# Designing a minibinder for a Burkholderia phosphopantetheine attachment domain

One serine marks out this site: the conserved residue that, in domains of this family, carries the phosphopantetheine arm. Our target is a phosphopantetheine attachment domain protein from Burkholderia, and our binder is a helical miniprotein of 70 residues. Every structure and outcome here is computed, not measured.

The target: MTATPTTSGLTRARFLADVASAARVDVSALSDGLAPFEAGLDSLRLLVLIDGWRKVGVELGFGELAERRTLGDWWALIEARGRGGA

The starting binder: SMWERQLEELLGMGVSPETIALFLTHSLRALGGRISFEEMRRRARRILEERYSEAEVEEALRLFREAIAQ

Folding the sequences together gives this model.
Amino acid sequence: MTATPTTSGLTRARFLADVASAARVDVSALSDGLAPFEAGLDSLRLLVLIDGWRKVGVELGFGELAERRTLGDWWALIEARGRGGA
Amino acid sequence: SMWERQLEELLGMGVSPETIALFLTHSLRALGGRISFEEMRRRARRILEERYSEAEVEEALRLFREAIAQ
């Protein structure tokens, strides 16, 4: 019934670690309600994140992430892309 | 300019031509017509040539043009 993703290039743990590093905060400061740009992430660092995530099979547009305010919304998008391969 | 300094920073981080194209597309749109596609392409090329191979420059600018044409 529930399909297991056949490819997953980005775990939640790695996602959170990447965002924490890019925003220059400890990962313990992150929560699903946190807005990454309010926490210290800027547009340039987001592009670097997108570059790295593409290399592990997760393709995202800058605008797609920028229009979503919170880490929780970002992770939901990533999960959908990893599951569908798009 | 700000986007030129940012481009130099991205190149120093070793990002791929795909990410350069994404950056240029985002930058062009954010500037809201204050710079034309052709002008940004010309100025970006000069910066890219300092760090990318000719093949990488052509790939980044091709992807940028494709993104804008959509």
């Amino acid at each position: 019934m529930t399909a297991t993703p056949t490819t997953s290039g980005l775990t939640r743990a790695r996602f959170l670690a990447d965002v924490a590093s890019a925003a220059r905060v400890d990962v313990s400061a992150l929560s699903d309600g946190l807005a990454p740009f309010e926490a210290g992430l800027d547009s340039l660092r987001l592009l670097v994140l997108i570059d790295g995530w593409r290399k592990v099979g997760v393709e995202l547009g800058f605008g797609e992430l920028a229009e979503r305010r919170t880490l929780g919304d970002w992770w939901a998008l990533i999960e959908a892309r990893g599951r569908g391969g798009a | 300019s700000m986007w030129e300094r940012q481009l130099e920073e991205l190149l120093g981080m070793g990002v791929s031509p795909e990410t350069i194209a994404l950056f240029l597309t985002h930058s062009l749109r954010a500037l809201g017509g204050r710079i034309s596609f052709e002008e940004m392409r010309r100025r970006a090329r000069r910066i890219l040539e300092e760090r990318y191979s000719e093949a990488e420059v052509e790939e980044a600018l091709r992807l940028f043009r494709e993104a804008i044409a959509q």

The serine is the target's Ser43, and the binder lies along the helix that follows it. From binder helix 1, Gln6, Glu9 and Leu10 rest against target Leu44, and Glu9 forms a salt bridge with target Arg45. The binder's loop residue Ser16 hydrogen-bonds to target Asp51. From helix 2, Thr19 hydrogen-bonds to target Asp51 and Arg54, and joins Phe23 against target Leu47.

Substitutions are always in the binder. Each variant is built on, and compared with, the best design so far, which we call the reference.

## 1. Leu10 to Asp

We begin in helix 1, where Leu10 leans on target Leu44. Leu10 to Asp on this target: probable impairment. No reliable pose emerges, plausibly because a carboxylate is costly to bury against a leucine.

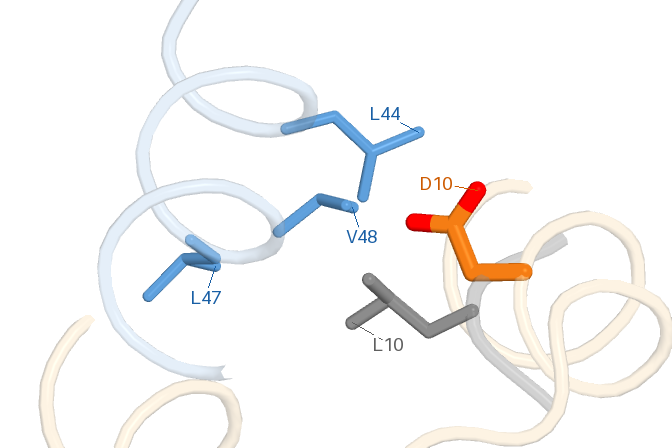
Leu10 to Asp, overlaid on the reference pose, with the old side chain gray, the new one orange, and target Leu44, Leu47 and Val48 blue. Here and below, any dashes link polar atoms that lie close in one sampled model; some don't hold up in repeat predictions, and the text doesn't count them.

## 2. Leu10 to Phe, Val15 to Ile, Glu18 to Asp, Thr19 to Ser

Leu10 contacts target Leu44, and Thr19 bonds to target Asp51 and Arg54. Val15, in the loop, only grazes target Val48 and Asp51, as Glu18, in helix 2, does target Arg54. If the binder takes on these substitutions, its engagement will likely be impaired. The pose is uncertain, and we cannot single out a cause.

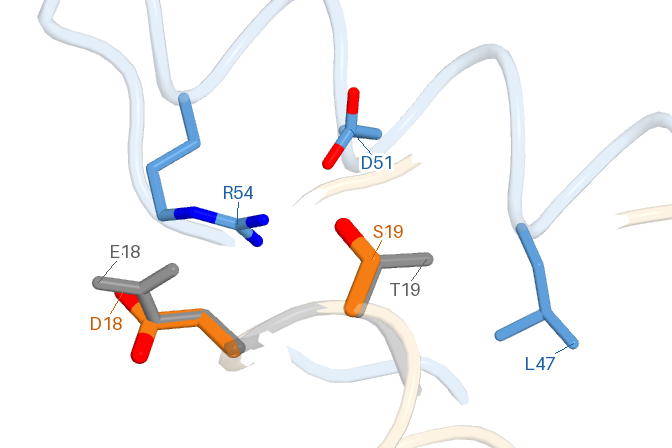
Thr19 to Ser and Glu18 to Asp, overlaid on the reference pose beside target Leu47, Asp51 and Arg54.

## 3. Leu22 to Glu

Leu22, in helix 2, just brushes target Leu47. Honestly, the Glu mutant looks like a large improvement in predicted binding. Glu22 forms a salt bridge with target Arg54 and a hydrogen bond to the backbone of target Phe62. The likely gain is that an underused leucine gives way to a group that grips both the target's helix and its neighboring loop. This becomes the reference.

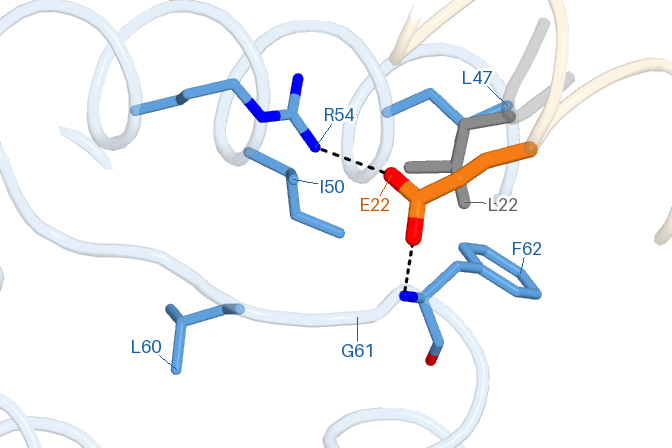
Leu22 to Glu, with target Leu47, Arg54 and Phe62.

## 4. Glu22 to Asn

Glu22 holds target Arg54 and the Phe62 backbone. Asn in its place: probable impairment, and a large one. The binder finds no dependable pose, perhaps because a neutral amide cannot supply the salt bridge.

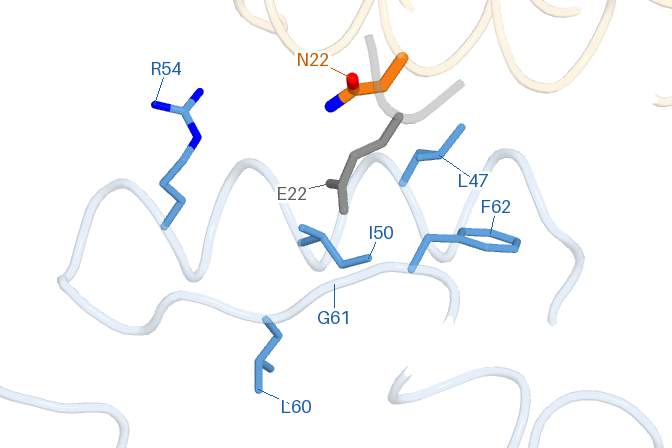
Glu22 to Asn, near target Arg54, Gly61 and Phe62.

## 5. Leu10 to Val

In this reference, Leu10 touches both Leu44 and Leu47 of the target. If the binder takes on Val here, its engagement will likely be severely impaired. No clear pose remains. Valine is hydrophobic too, but it is shorter and less suited to a helix, and either could matter.

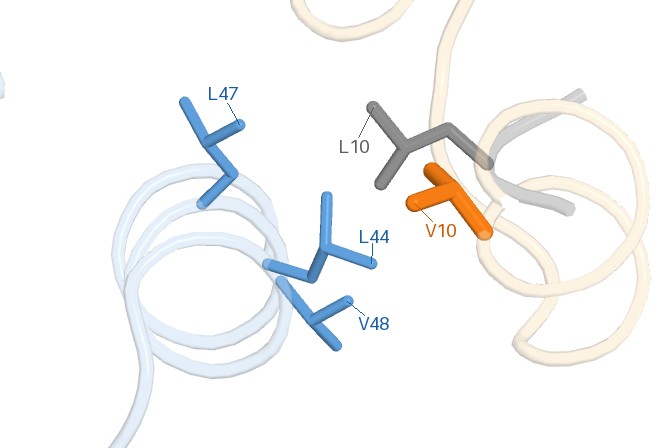
Leu10 to Val, facing target Leu44, Leu47 and Val48.

## 6. Met13 to Phe, Thr19 to Asn, Phe23 to Met, His26 to Asn

Met13, in helix 1, lies against target Val48. In helix 2, Thr19 bonds to target Asp51 and Arg54, Phe23 meets target Leu47, and His26 meets target Phe62. This mutant looks like a long step backward in the prediction. Its placement is unresolved, and with polar and nonpolar contacts altered together, the blame may be shared.

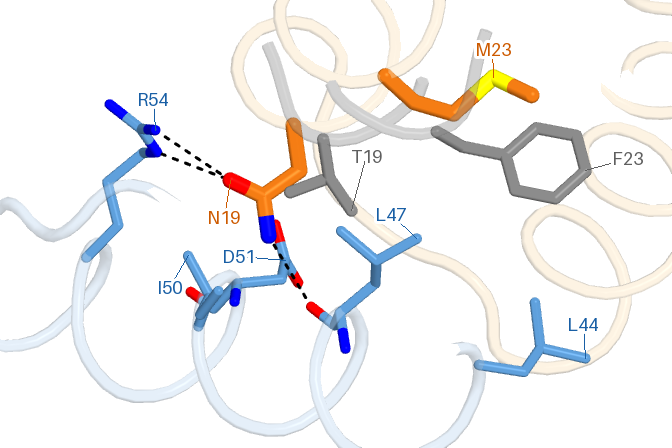
Thr19 to Asn and Phe23 to Met, with target Leu47, Asp51 and Arg54.

## 7. Leu10 to Arg

We return to Leu10 and its partners, target Leu44 and Leu47. Arg against this surface: probable severe impairment. There is no trustworthy pose. Taken with Asp, this suggests that the patch dislikes charge of either sign.

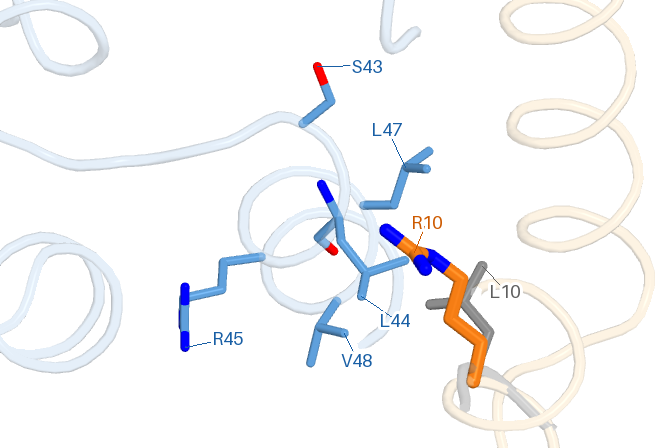
Leu10 to Arg, overlaid on the reference pose near target Leu44, Arg45 and Leu47.

## 8. Met13 to Tyr, Glu18 to Tyr, Thr19 to Asp, His26 to Met

Met13, Glu18 and His26 rest on target Val48, Arg54 and Phe62, respectively, while Thr19 bonds to target Asp51 and Arg54. With these substitutions, engagement will likely be greatly impaired. No firm pose appears. Asp19 might repel target Asp51, although this variant does not isolate that effect.

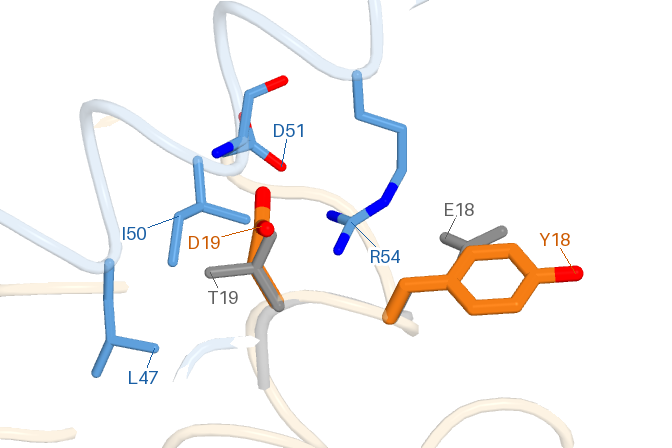
Thr19 to Asp and Glu18 to Tyr, overlaid on the reference pose beside target Asp51 and Arg54.

## 9. Leu10 to Tyr

Here an aromatic ring replaces the side chain nestled against target Leu44 and Leu47. Frankly, the Tyr mutant looks like a major setback for modelled binding. We get no convincing pose; the rigid ring and its hydroxyl may fit poorly where leucine sits.

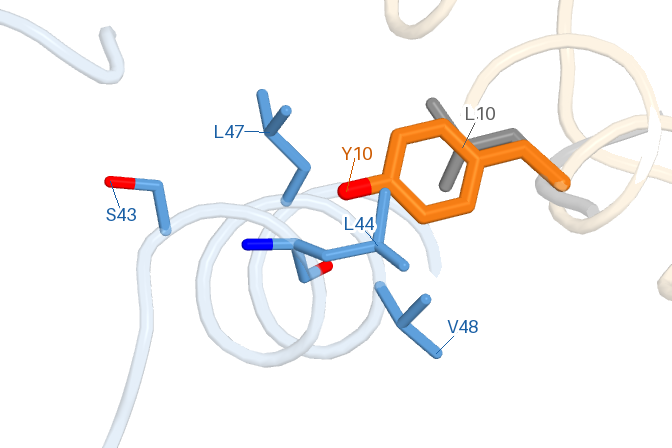
Leu10 to Tyr, overlaid on the reference pose with target Leu44, Leu47 and Val48.

## 10. Gln6 to Leu, Val15 to Pro, His26 to Phe, Ala55 to Arg

Gln6 touches target Leu44, Val15 target Asp51, and His26 target Phe62. The binder's Ala55, in helix 4, has no steady target contact. This combination on the target: probable heavy impairment. The pose is undetermined. Proline could distort the binder's loop, but the other substitutions remain suspects.

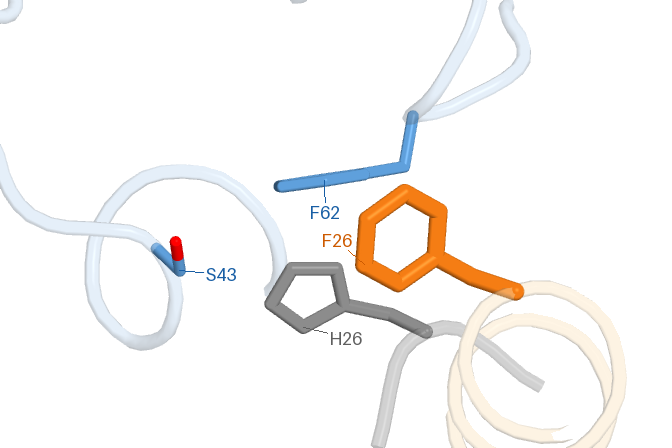
His26 to Phe, beside target Ser43 and Phe62.

## 11. Val15 to Glu

Val15 sits in the loop, against target Asp51. If the binder takes on Glu here, its engagement will likely be much weaker. No settled pose results. Repulsion between neighboring carboxylates is a reasonable explanation, so the value of an acid seems to depend on exactly what it faces.

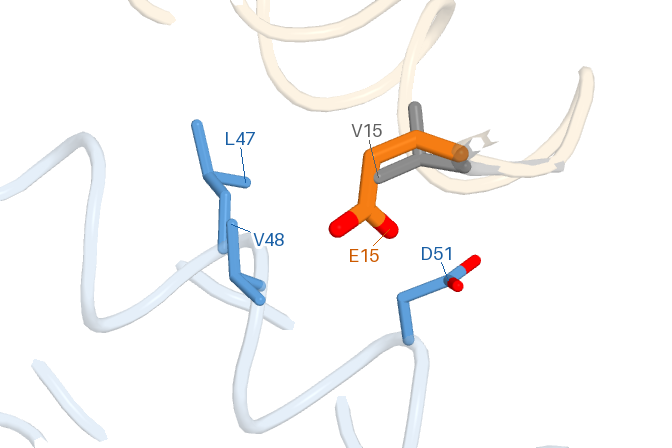
Val15 to Glu, overlaid on the reference pose near target Leu47, Val48 and Asp51.

## 12. Leu10 to Phe, Ser16 to Lys, Glu22 to Met, Phe23 to Val

Leu10 and Phe23 cover the target's leucine patch, Ser16 bonds to target Asp51, and Glu22 links target Arg54 and Phe62. Honestly, this mutant looks like a big step backward in predicted binding. It has no reliable pose. Removing the serine hydroxyl and the carboxylate while reshaping the hydrophobic contacts could hurt in several ways.

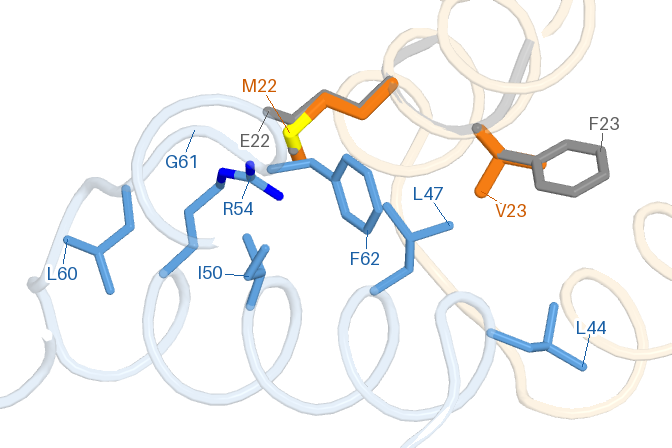
Glu22 to Met and Phe23 to Val, overlaid on the reference pose with target Leu47, Arg54 and Phe62.

## 13. Gln6 to Thr, Leu10 to Ile, Ser16 to Asn, Glu18 to Ser

Gln6 and Leu10 meet the target's leucine patch, Ser16 bonds to target Asp51, and Glu18 lies along target Arg54. These substitutions on the target: probable impairment, by a wide margin. The pose is unclear. Polar residues stay polar and leucine becomes its isomer, so keeping the broad chemical class is apparently not enough.

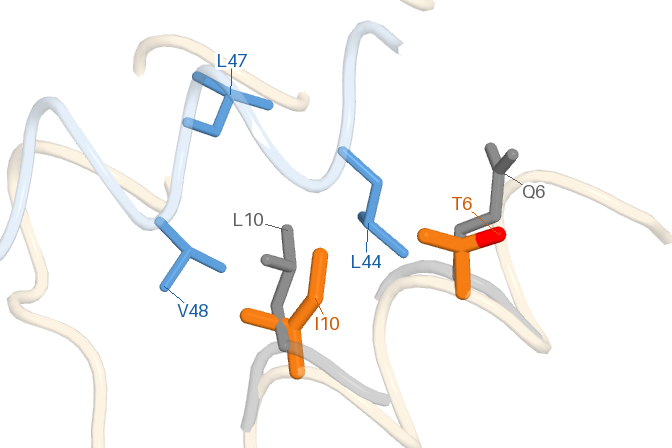
Leu10 to Ile and Gln6 to Thr, overlaid on the reference pose facing target Leu44, Leu47 and Val48.

## 14. Met13 to Gln, Gly14 to Asn, Glu22 to Asp, Ala55 to Ser

Met13 rests on target Val48, the loop's Gly14 skims target Asp51 and Lys55, and Glu22 holds target Arg54 and Phe62. Binder Ala55 makes no lasting contact. If the binder takes on this set, its engagement will likely be enhanced.

Asp22 keeps the salt bridge and backbone hydrogen bond, and now also presses against target Phe62. Gln13 only grazes target Val48, Asn14 remains peripheral, and Ser55 still has no steady partner. The shorter acid may fit more snugly, but we cannot credit it alone. All four substitutions pass into the new reference.

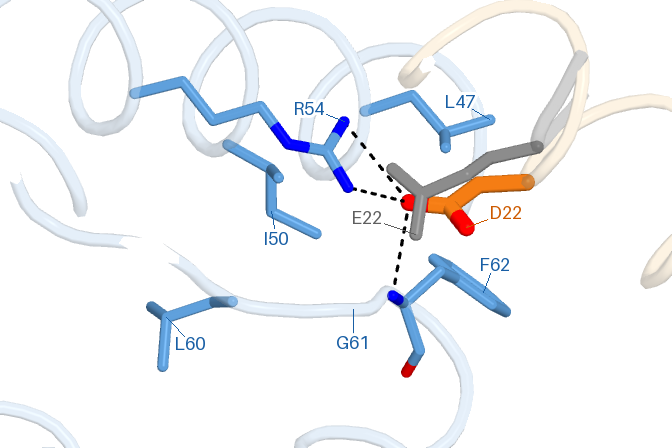
Glu22 to Asp, with target Arg54, Gly61 and Phe62.

## 15. Leu10 to Phe

Leu10 still contacts target Leu44 and Leu47, and this time Phe comes alone. The mutant looks like a large step backward in computed binding. Phe10 keeps both partners and adds target Val48, so the contacts do not explain the loss. Since every replacement tried alone here fares worse, leucine's particular shape probably matters.

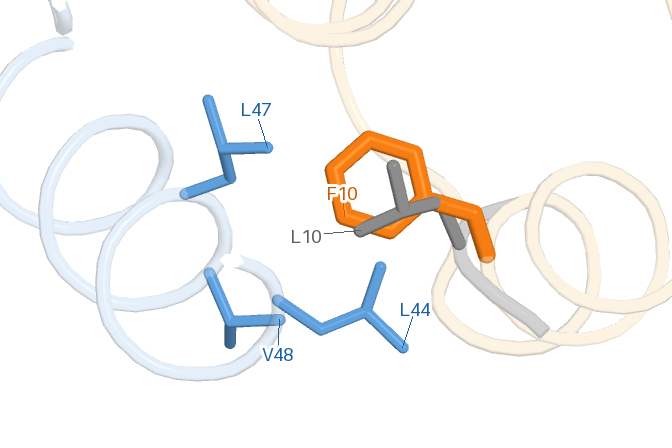
Leu10 to Phe, against target Leu44, Leu47 and Val48.

## 16. Glu18 to Trp

Glu18 lies against target Arg54. Trp at this position: probable wash. Trp18 rests on the same arginine, while binder Asp22 picks up contacts with target Leu47 and Gly61. The charge at position 18 therefore seems dispensable. The reference keeps Glu18.

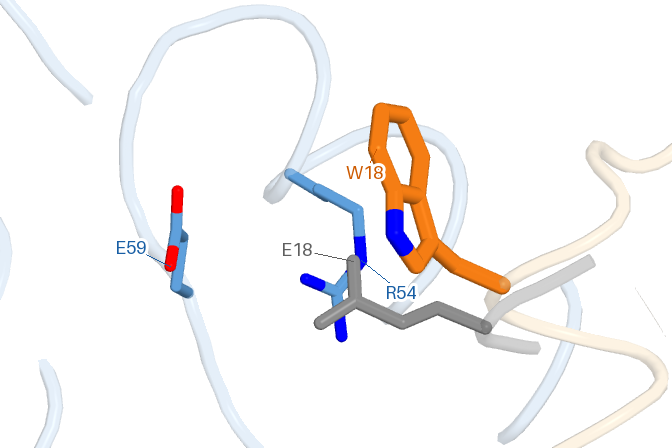
Glu18 to Trp, beside target Arg54 and Glu59.

## 17. Gln6 to Trp, Thr19 to Gln, Asp22 to Gln, His26 to Gln

Gln6 touches target Leu44, while Thr19 and Asp22 make the polar links to target Asp51, Arg54 and Phe62. His26 meets target Phe62 and, in this reference, hydrogen-bonds to target Ser43. With these substitutions, engagement will likely be badly impaired.

The binder adopts a different pose. Trp6 lands on target Phe62, Gly63, Ala66 and Glu67, and Gln19 on target Leu44 and Leu47. Gln22 and Gln26 both hydrogen-bond to the backbone of target Leu47. These contacts apparently cannot replace the original network.

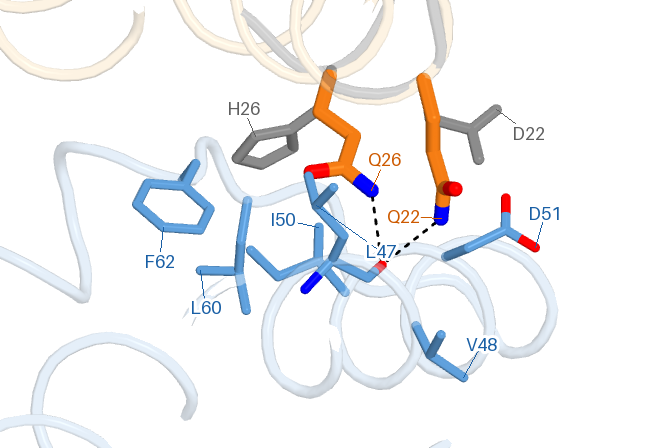
Asp22 to Gln and His26 to Gln, with the old binder overlaid on the new pose near target Leu47, Ile50 and Phe62.

## 18. Asp22 to Leu

Asp22 bridges target Arg54 and Phe62, and Leu restores the starting residue. Honestly, this mutant looks like a major step backward in predicted binding. Leu22 settles against target Leu47, but the salt bridge and backbone hydrogen bond vanish. Together with the Glu and Asn results, that points to the carboxylate as the useful feature.

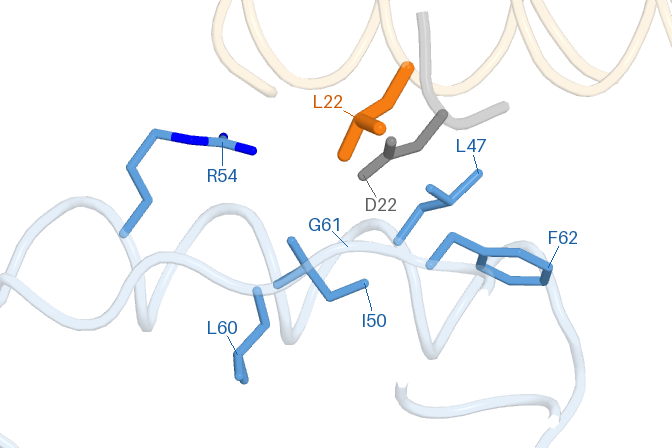
Asp22 to Leu, with target Leu47, Arg54 and Phe62.

## What this target wants

The best design overall is variant 14, predicted to bind far better than the start, with a confidently modelled interface. Its net substitutions are Met13 to Gln, Gly14 to Asn, Leu22 to Asp and Ala55 to Ser.

Its sequence: SMWERQLEELLGQNVSPETIADFLTHSLRALGGRISFEEMRRRARRILEERYSESEVEEALRLFREAIAQ

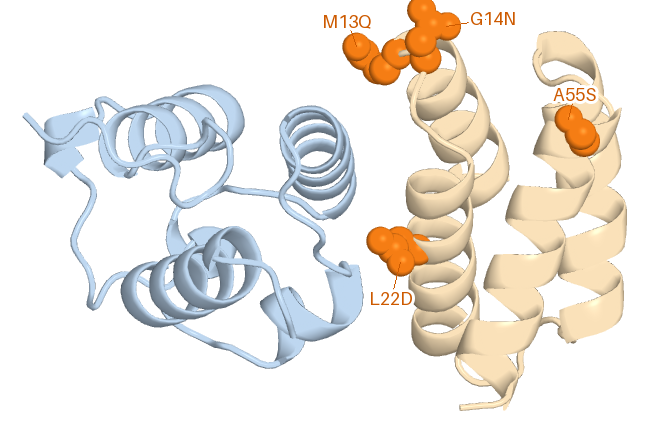
The final complex, with the target pale blue, the binder pale orange, and side chains that differ from the start as orange spheres.

The predictions favor an acid at binder position 22, Asp or Glu, reaching both target Arg54 and the Phe62 backbone. They also favor leucine at binder position 10, against target Leu44 and Leu47, a patch that binder Gln6, Glu9 and Phe23 help cover.

The favored design keeps small hydroxyl residues, Ser16 and Thr19, at target Asp51, and His26 beside target Ser43 and Phe62, although these positions are only ever changed in combination. Binder position 18 accepts either Glu or Trp.

The predictions argue against a neutral residue at binder position 22, a charged, aromatic or shorter one at position 10, and an acid at position 15, where it would face the target's Asp51.